# Side chains at the interface of a DnaD domain minibinder

The binder covers a mostly helical surface of its target, a DnaD domain-containing protein from Bacteroidota, where aromatic and aliphatic side chains lie among polar residues and short loops. It is a 63-residue minibinder that meets this surface with its second and third helices and the loop between them.

Target sequence: MELFPPLSGFYQAIADDARIGSTHISIYMALLQQWNINGGKNPVEIERILIMKAAKINARHTYNKCINELHEFGYILYEPAPNGSINSRIFLNKCEM

Starting binder: SLTLRSVVEEVRRKARENPERDYINILTEGFQAFADRRRREGKSLDSKLAKEALKLFIEALEQ

Modelled complex:
Amino acid sequence: MELFPPLSGFYQAIADDARIGSTHISIYMALLQQWNINGGKNPVEIERILIMKAAKINARHTYNKCINELHEFGYILYEPAPNGSINSRIFLNKCEM
Amino acid sequence: SLTLRSVVEEVRRKARENPERDYINILTEGFQAFADRRRREGKSLDSKLAKEALKLFIEALEQ
Repeated sequence: MELFPPLSGFYQAIADDARIGSTHISIYMALLQQWNINGGKNPVEIERILIMKAAKINARHTYNKCINELHEFGYILYEPAPNGSINSRIFLNKCEM
Repeated sequence: SLTLRSVVEEVRRKARENPERDYINILTEGFQAFADRRRREGKSLDSKLAKEALKLFIEALEQ
């Protein structure tokens, strides 16, 4: 079975990336779920609270650390909301990994 | 682990019951349920186990 491109790229890339742990995977899967709801298109507007709830993360610090690491490591492009008044934007694409 | 095996079977069951094959939802729910069970049981979920679980869930969907 061939998986949707963002998932197959992520799954293969993390196999050899010791920096990626369970929390990163939980967040990525929650983001992928939102991307799927958005018709499989980038960017995806996300609500932090909804992602944390789906990924079962209680601490905002843990969420912030891991989502920023996913961006730093090239798994996503993360555009946090300026001034906190609008939803953040996420790009799920393998070209930026 | 018995928890991992249990979640794998749930993923497989949902895949059989979902003729539309909403694989992203099934995978996401399976992984989050496994992680949550580990936490509730007071067990850690290191990166090796997390990646193994994801692999097994994907394989369960392919059956």

All structures and outcomes here are computed predictions, plausible but untested by experiment. Each variant makes one substitution in the baseline, the best design so far, and is compared with it.

## Helix 3 and the loop before it

Q: What does Leu54Glu do in helix 3?

A: Predicted affinity falls sharply. Leu54 rests against target Tyr11, whereas the glutamate variant cannot be placed reliably on the target. Burying a charge against an aromatic surface is probably too costly.

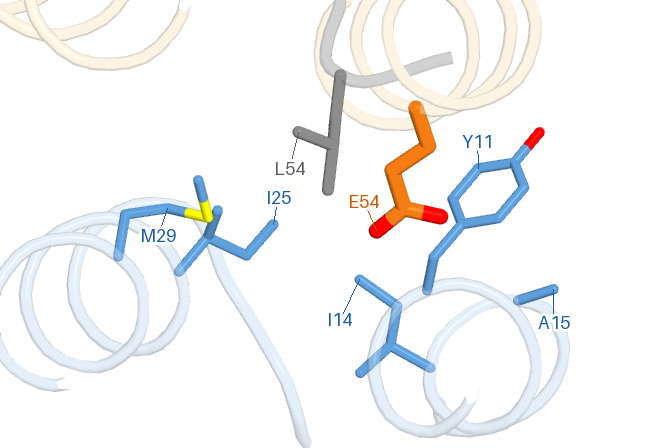
Leu54Glu laid onto the baseline pose, with the old side chain gray, the new one orange, and target Tyr11, Ile14, Ala15, Ile25 and Met29 blue. These views use one predicted model apiece and draw its polar contacts as dashes; the discussion ignores those that don't recur across predictions.

Q: How does Leu61Tyr, near the end of helix 3, fare?

A: Predicted affinity is essentially unchanged. Neither side chain keeps steady contact with the target. Elsewhere, binder Tyr23 reaches target Phe4, and binder Ile58 trades target Tyr11 for Leu7.

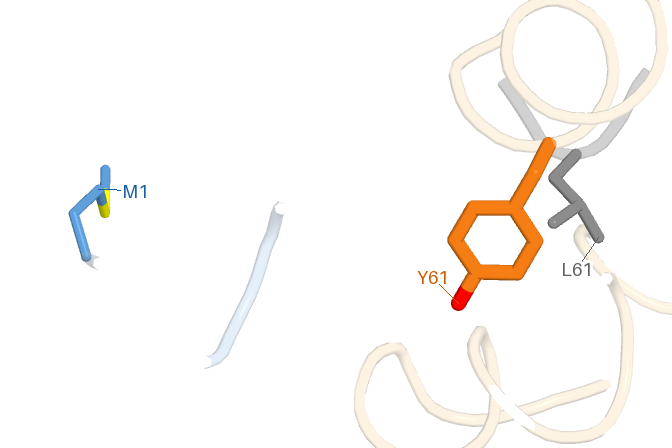
Leu61Tyr with target Met1.

Q: What follows from Lys51Met in helix 3?

A: The variant is expected to be a weaker binder. Lys51 hydrogen-bonds to the backbone of target Ile14, Asp17 and Ile20 while lying against both isoleucines. Methionine offers nonpolar contact with target Tyr11, Ile14 and Ala15, but cannot donate those hydrogen bonds, which likely explains the loss.

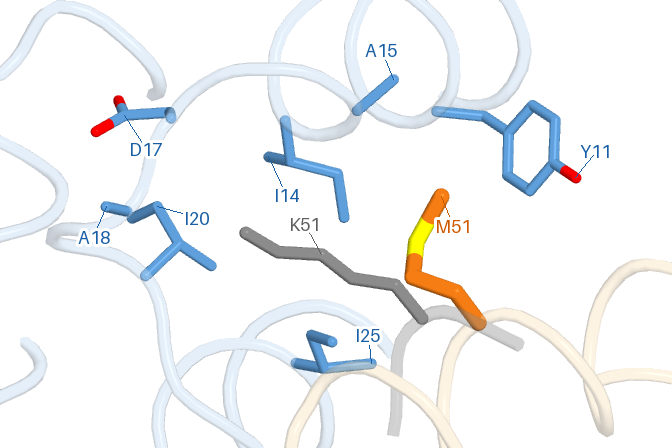
Lys51Met among target Tyr11, Ile14, Ala15, Asp17 and Ile20.

Q: What about Leu45His in the loop?

A: Predicted affinity falls steeply. Leu45 touches target Ser22 and hydrogen-bonds to it through its own backbone; with histidine, no convincing complex emerges. Histidine has the same backbone, so these contacts alone do not explain the drop.

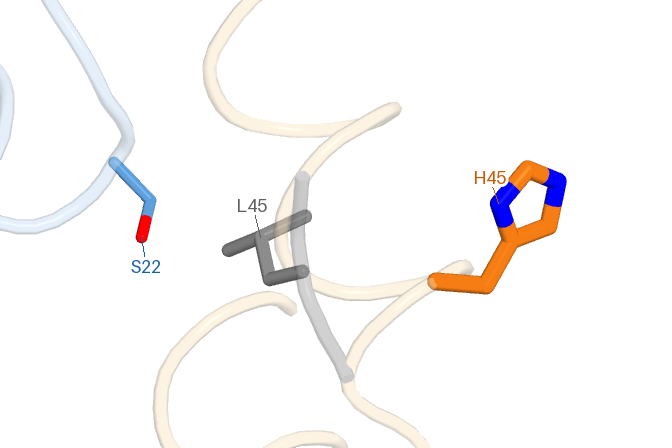
Leu45His laid onto the baseline pose beside target Ser22.

## Along helices 2 and 3

Q: What is the effect of Ile24Tyr in helix 2?

A: Predicted affinity holds level. Like isoleucine, tyrosine contacts target Leu32, Trp35 and Asn36. It also reaches target Phe4 and Pro5, hydrogen-bonding to the latter's backbone, but the wider footprint brings no clear benefit.

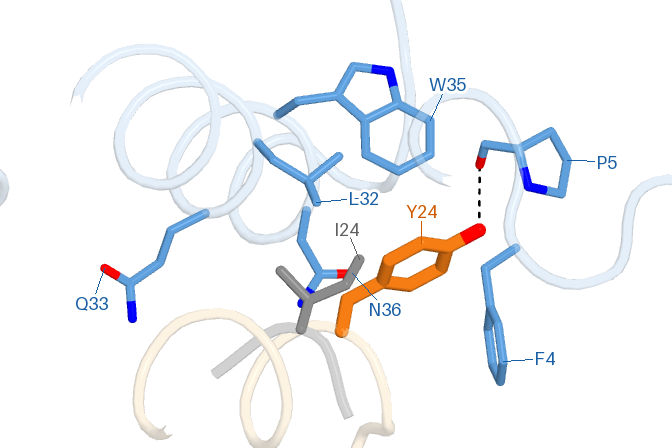
Ile24Tyr with target Phe4, Pro5, Leu32, Trp35 and Asn36.

Q: Next door, what does Tyr23Phe do?

A: The variant is expected to bind about as well as the baseline. Tyr23 has no steady partner, while phenylalanine, lacking the hydroxyl, settles against target Phe4. This aromatic contact appears to add little.

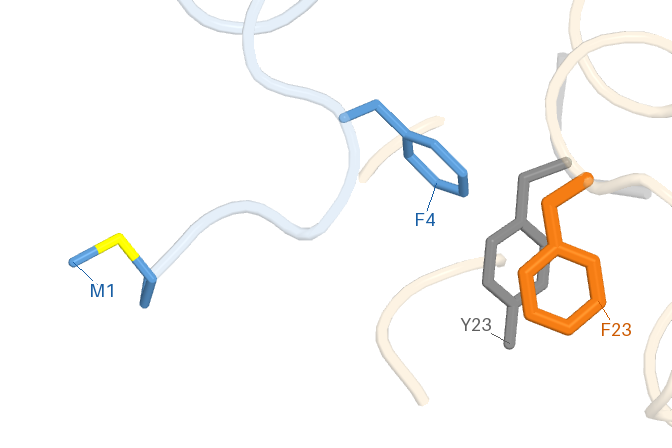
Tyr23Phe with target Met1 and Phe4.

Q: How does Phe31Leu, midway along helix 2, compare?

A: It is expected to be a much weaker binder. The phenylalanine ring lies against target Ile25 and Ser26, and the leucine variant has no dependable bound arrangement. Since leucine is also hydrophobic, the ring's size or flat shape probably matters.

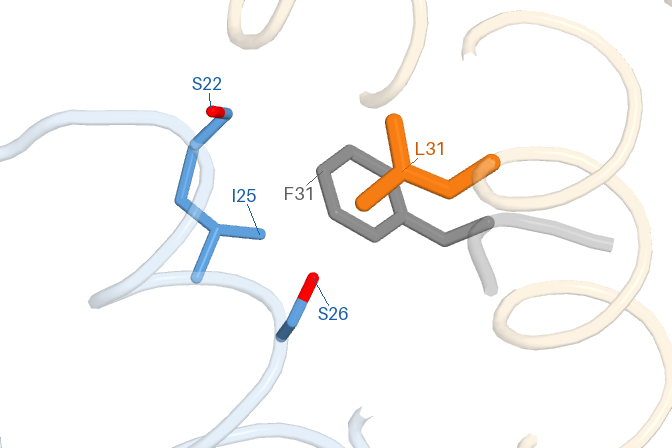
Phe31Leu with target Ser22, Ile25 and Ser26.

Q: Back in helix 3, what happens with Lys51Gly?

A: Predicted affinity falls a long way, and the binder's placement becomes uncertain. Glycine loses lysine's hydrogen bonds to the target backbone, along with the nonpolar contact that methionine still supplies. Its flexibility may also loosen the helix.

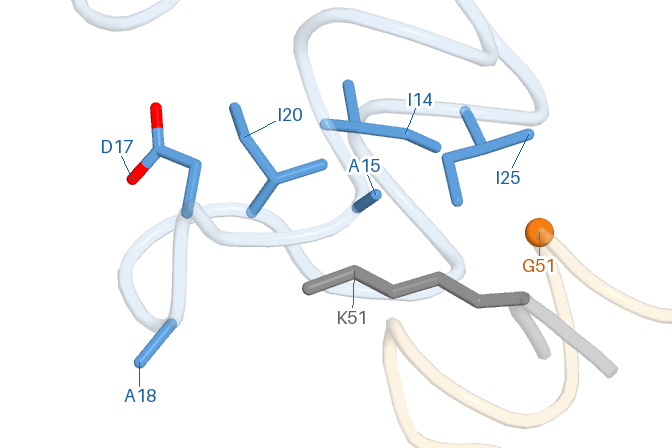
Lys51Gly with target Ile14, Ala15, Asp17 and Ile20.

Q: What does Phe31Ile do in helix 2?

A: Predicted affinity falls sharply here too, leaving no well-defined complex. Like leucine, isoleucine apparently cannot replace the broad ring against target Ile25 and Ser26.

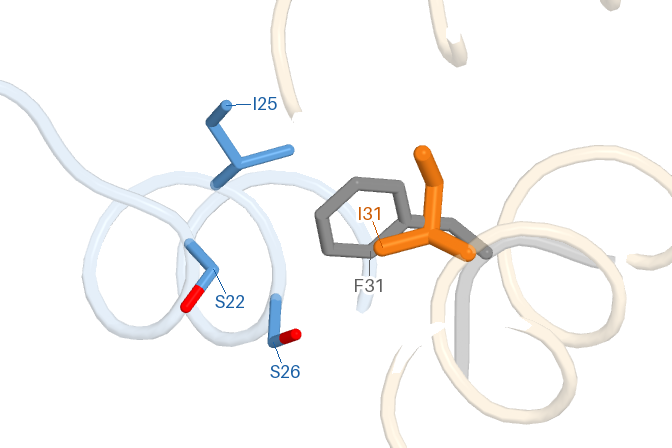
Phe31Ile with target Ser22, Ile25 and Ser26.

Q: How does Leu54Gln fare in helix 3?

A: A far weaker binder is expected, with no trustworthy placement on the target. Glutamine is neutral, so charge alone cannot explain both losses at this position. The likelier common cause is a polar group replacing leucine against target Tyr11.

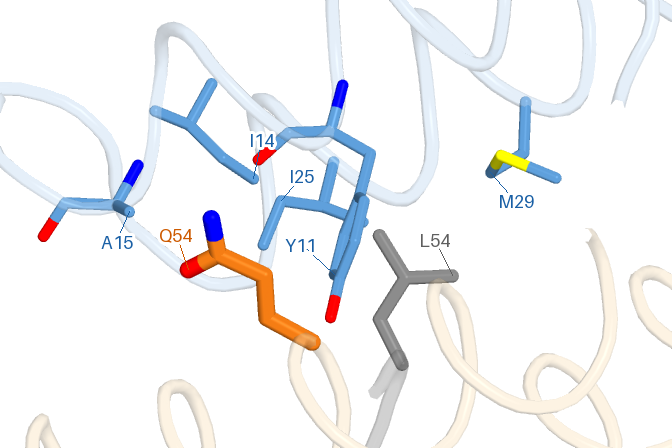
Leu54Gln laid onto the baseline pose among target Tyr11, Ile14, Ala15, Ile25 and Met29.

## Around the rim of the interface

Q: What comes of Leu27Gln in helix 2?

A: Predicted affinity hardly moves. Leucine only grazes target Leu7 and Met29, while glutamine rests against Leu7. A lightly engaged position may leave room for the amide to stay hydrated.

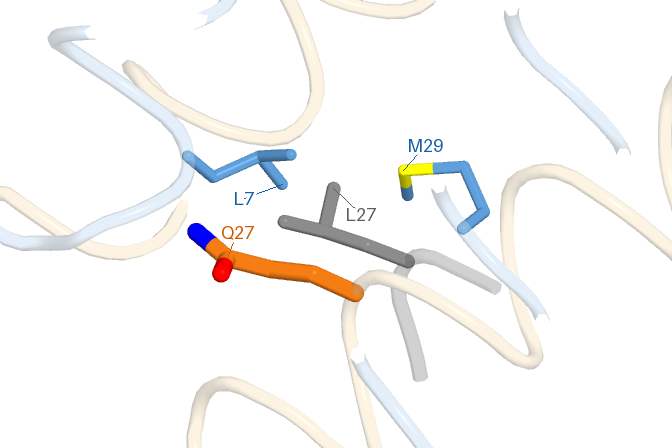
Leu27Gln with target Leu7 and Met29.

Q: What about Leu61Phe in helix 3?

A: No clear change in affinity is predicted. The ring reaches target Leu3 and Phe4, where leucine has no lasting contact. As with tyrosine, extra aromatic bulk here seems to count for little.

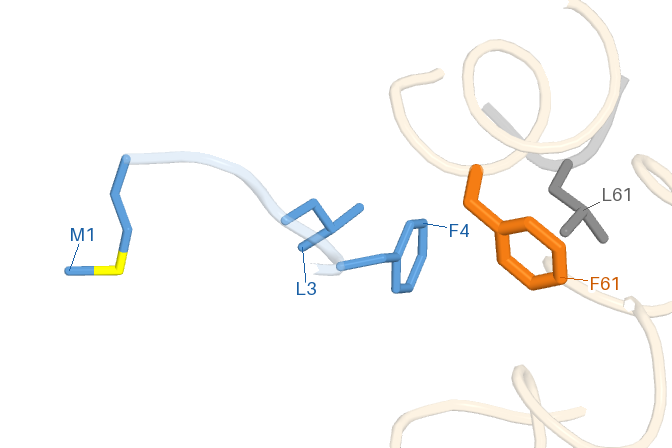
Leu61Phe with target Met1, Leu3 and Phe4.

Q: What does Arg21Val do early in helix 2?

A: Predicted affinity stays about the same. Neither residue engages the target steadily, which may be why the positive charge is dispensable.

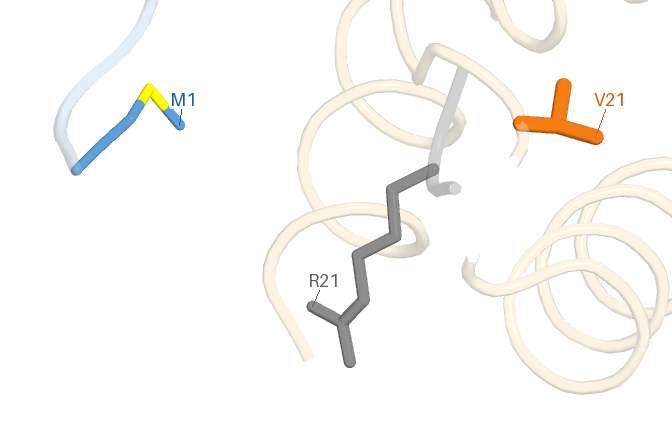
Arg21Val with target Met1.

Q: In the loop, how does Leu45Asn compare?

A: It is expected to bind much like the baseline. Asparagine gives up leucine's contacts with target Ser22 and finds no steady replacement. Those contacts therefore look optional, and the histidine result probably reflects something particular to histidine.

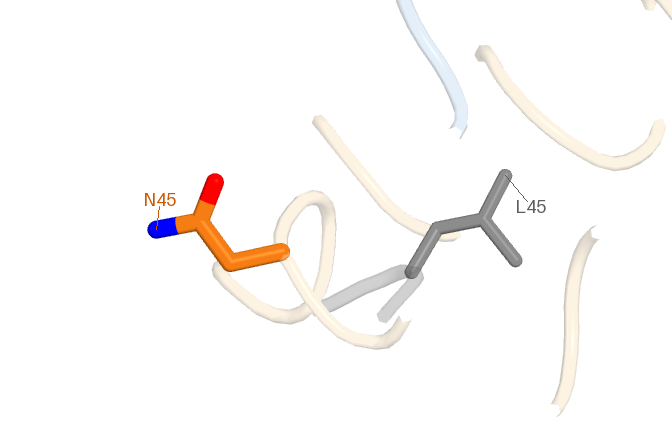
Leu45Asn, with the old binder laid onto the new pose and no target residue close enough to draw.

Q: What follows from Glu20Pro at the start of helix 2?

A: Predicted affinity rises sharply, and this variant becomes the baseline. Glutamate has no steady target contact and proline only brushes target Phe4, though binder Ser47 gains a hydrogen bond to the backbone of target Ile20. Direct contact hardly explains so large a gain. Proline often suits a helix's first turn and may steady the bound shape.

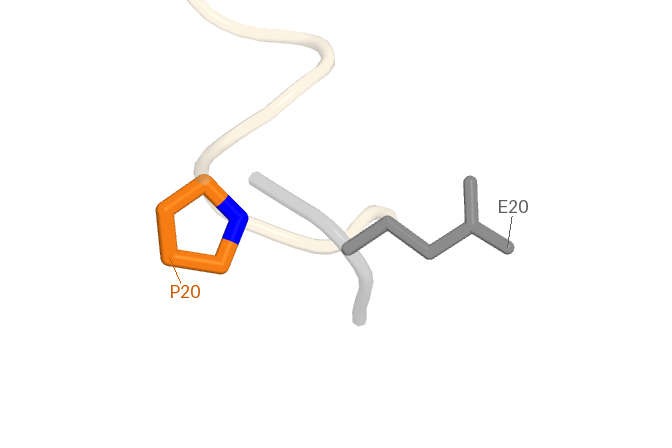
Glu20Pro, with the old binder laid onto the new pose and no target residue near enough to show.

## The target-facing sides of the helices

Q: With Pro20 in place, what does Gln32Ile do in helix 2?

A: The variant is expected to be a stronger binder, and Ile32 is carried forward. Glutamine hydrogen-bonds to target Ser26; isoleucine forgoes that bonding but nestles among target Ser26, Met29, Ala30, Ala54, Ala55 and Lys56. Covering this largely nonpolar patch seems to outweigh the loss. Binder Thr28 also gains a hydrogen bond to target Gln33.

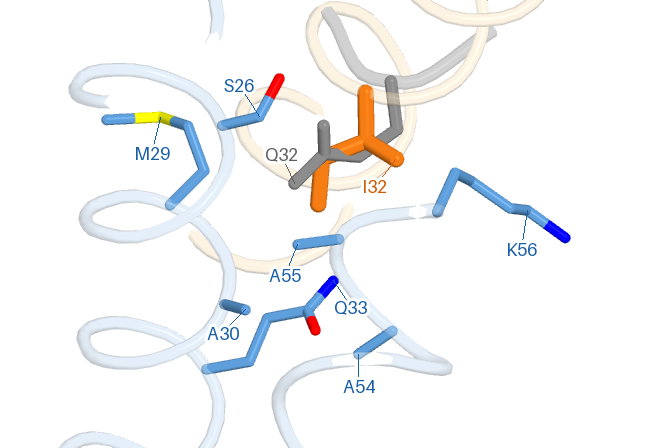
Gln32Ile among target Ser26, Met29, Ala30, Ala54, Ala55 and Lys56.

Q: How does Leu27Val fare in the same helix?

A: Predicted affinity rises, so Val27 joins the baseline. Both residues contact target Leu7, but the neighbors shift: binder Tyr23 meets target Phe4, and binder Ile24 moves from Phe4 to target Pro6 and Leu7. The smaller side chain may let helix 2 seat better, although helix 3 loses some contact.

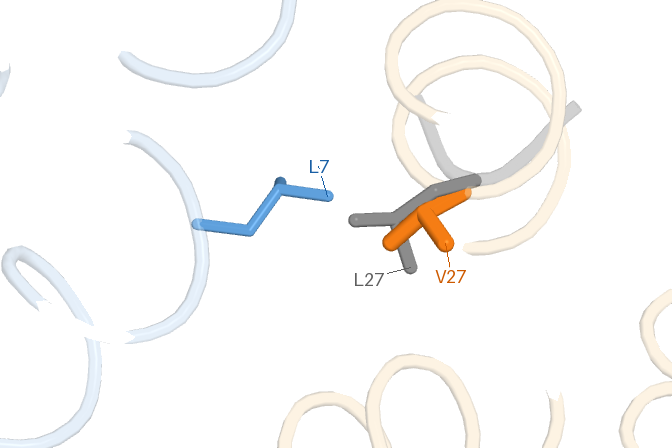
Leu27Val with target Leu7.

Q: One turn earlier, what is the effect of Ile24Val?

A: Predicted affinity is little changed, and the baseline keeps Ile24. Valine retains target Leu7, Leu32 and Asn36, loses Pro6 and Trp35, and picks up Gln33. Together with the tyrosine variant, this suggests a position tolerant of different sizes.

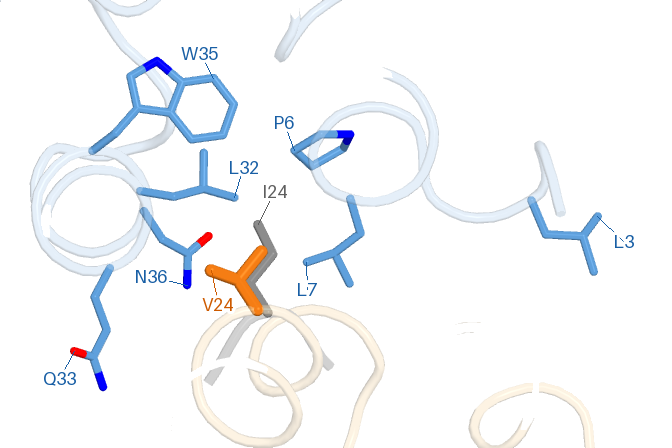
Ile24Val with target Pro6, Leu7, Leu32, Gln33, Trp35 and Asn36.

Q: What does Ile58Leu do in helix 3?

A: Expected binding is about equal, so Ile58 stays. Leucine preserves the contact with target Leu7 and adds Tyr11, while binder Leu54 loses touch with target Met29. Either aliphatic shape appears to serve.

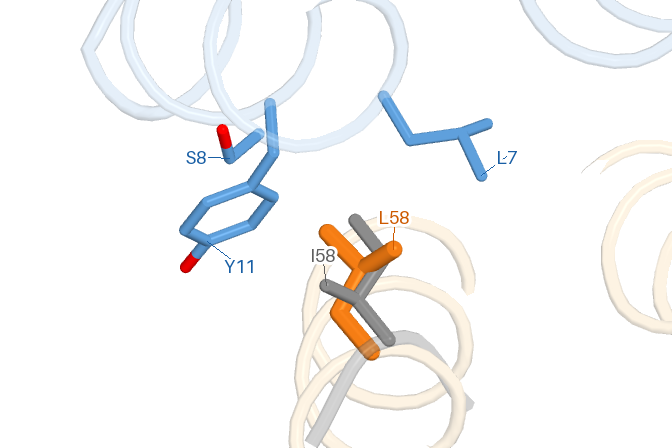
Ile58Leu with target Leu7, Ser8 and Tyr11.

## The whole interface

The best design combines Glu20Pro, Gln32Ile and Leu27Val. It is expected to be a much stronger binder than the start, and its interface is modelled with confidence.

Final binder: SLTLRSVVEEVRRKARENPPRDYINIVTEGFIAFADRRRREGKSLDSKLAKEALKLFIEALEQ

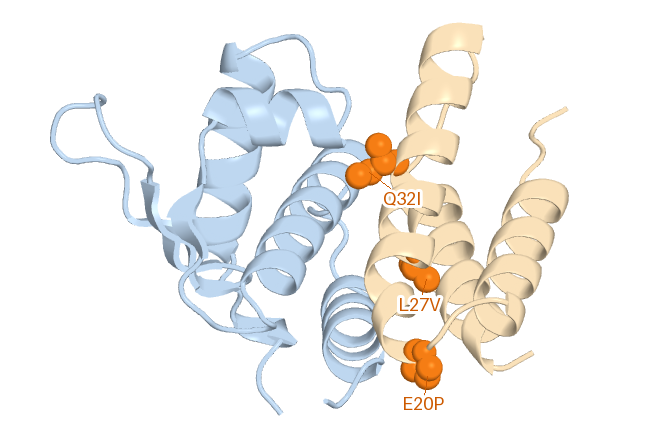
The final complex, with the target pale blue, the binder pale orange, and the side chains from Glu20Pro, Leu27Val and Gln32Ile as orange spheres.

The predictions favor an interface carried by binder positions 31, 32, 51 and 54. In helix 2, they prefer a phenylalanine ring at 31 against target Ile25, Ser26 and Met29, and hydrophobic isoleucine at 32 reaching target Ala30, Ala54 and Ala55. In helix 3, they prefer lysine at 51, donating hydrogen bonds to the backbone of target Ile14 and Asp17, and nonpolar leucine at 54 against target Phe10, Tyr11 and Met29.

Around that core, they favor proline at binder position 20 and compact valine at 27, perhaps for how these set helix 2. Binder positions 21, 23, 24, 58 and 61 tolerate the substitutions tried, but added contacts there bring no clear predicted gain. The predictions argue against polar side chains at 54, aliphatic replacements for the ring at 31, loss of the lysine at 51, and histidine at 45.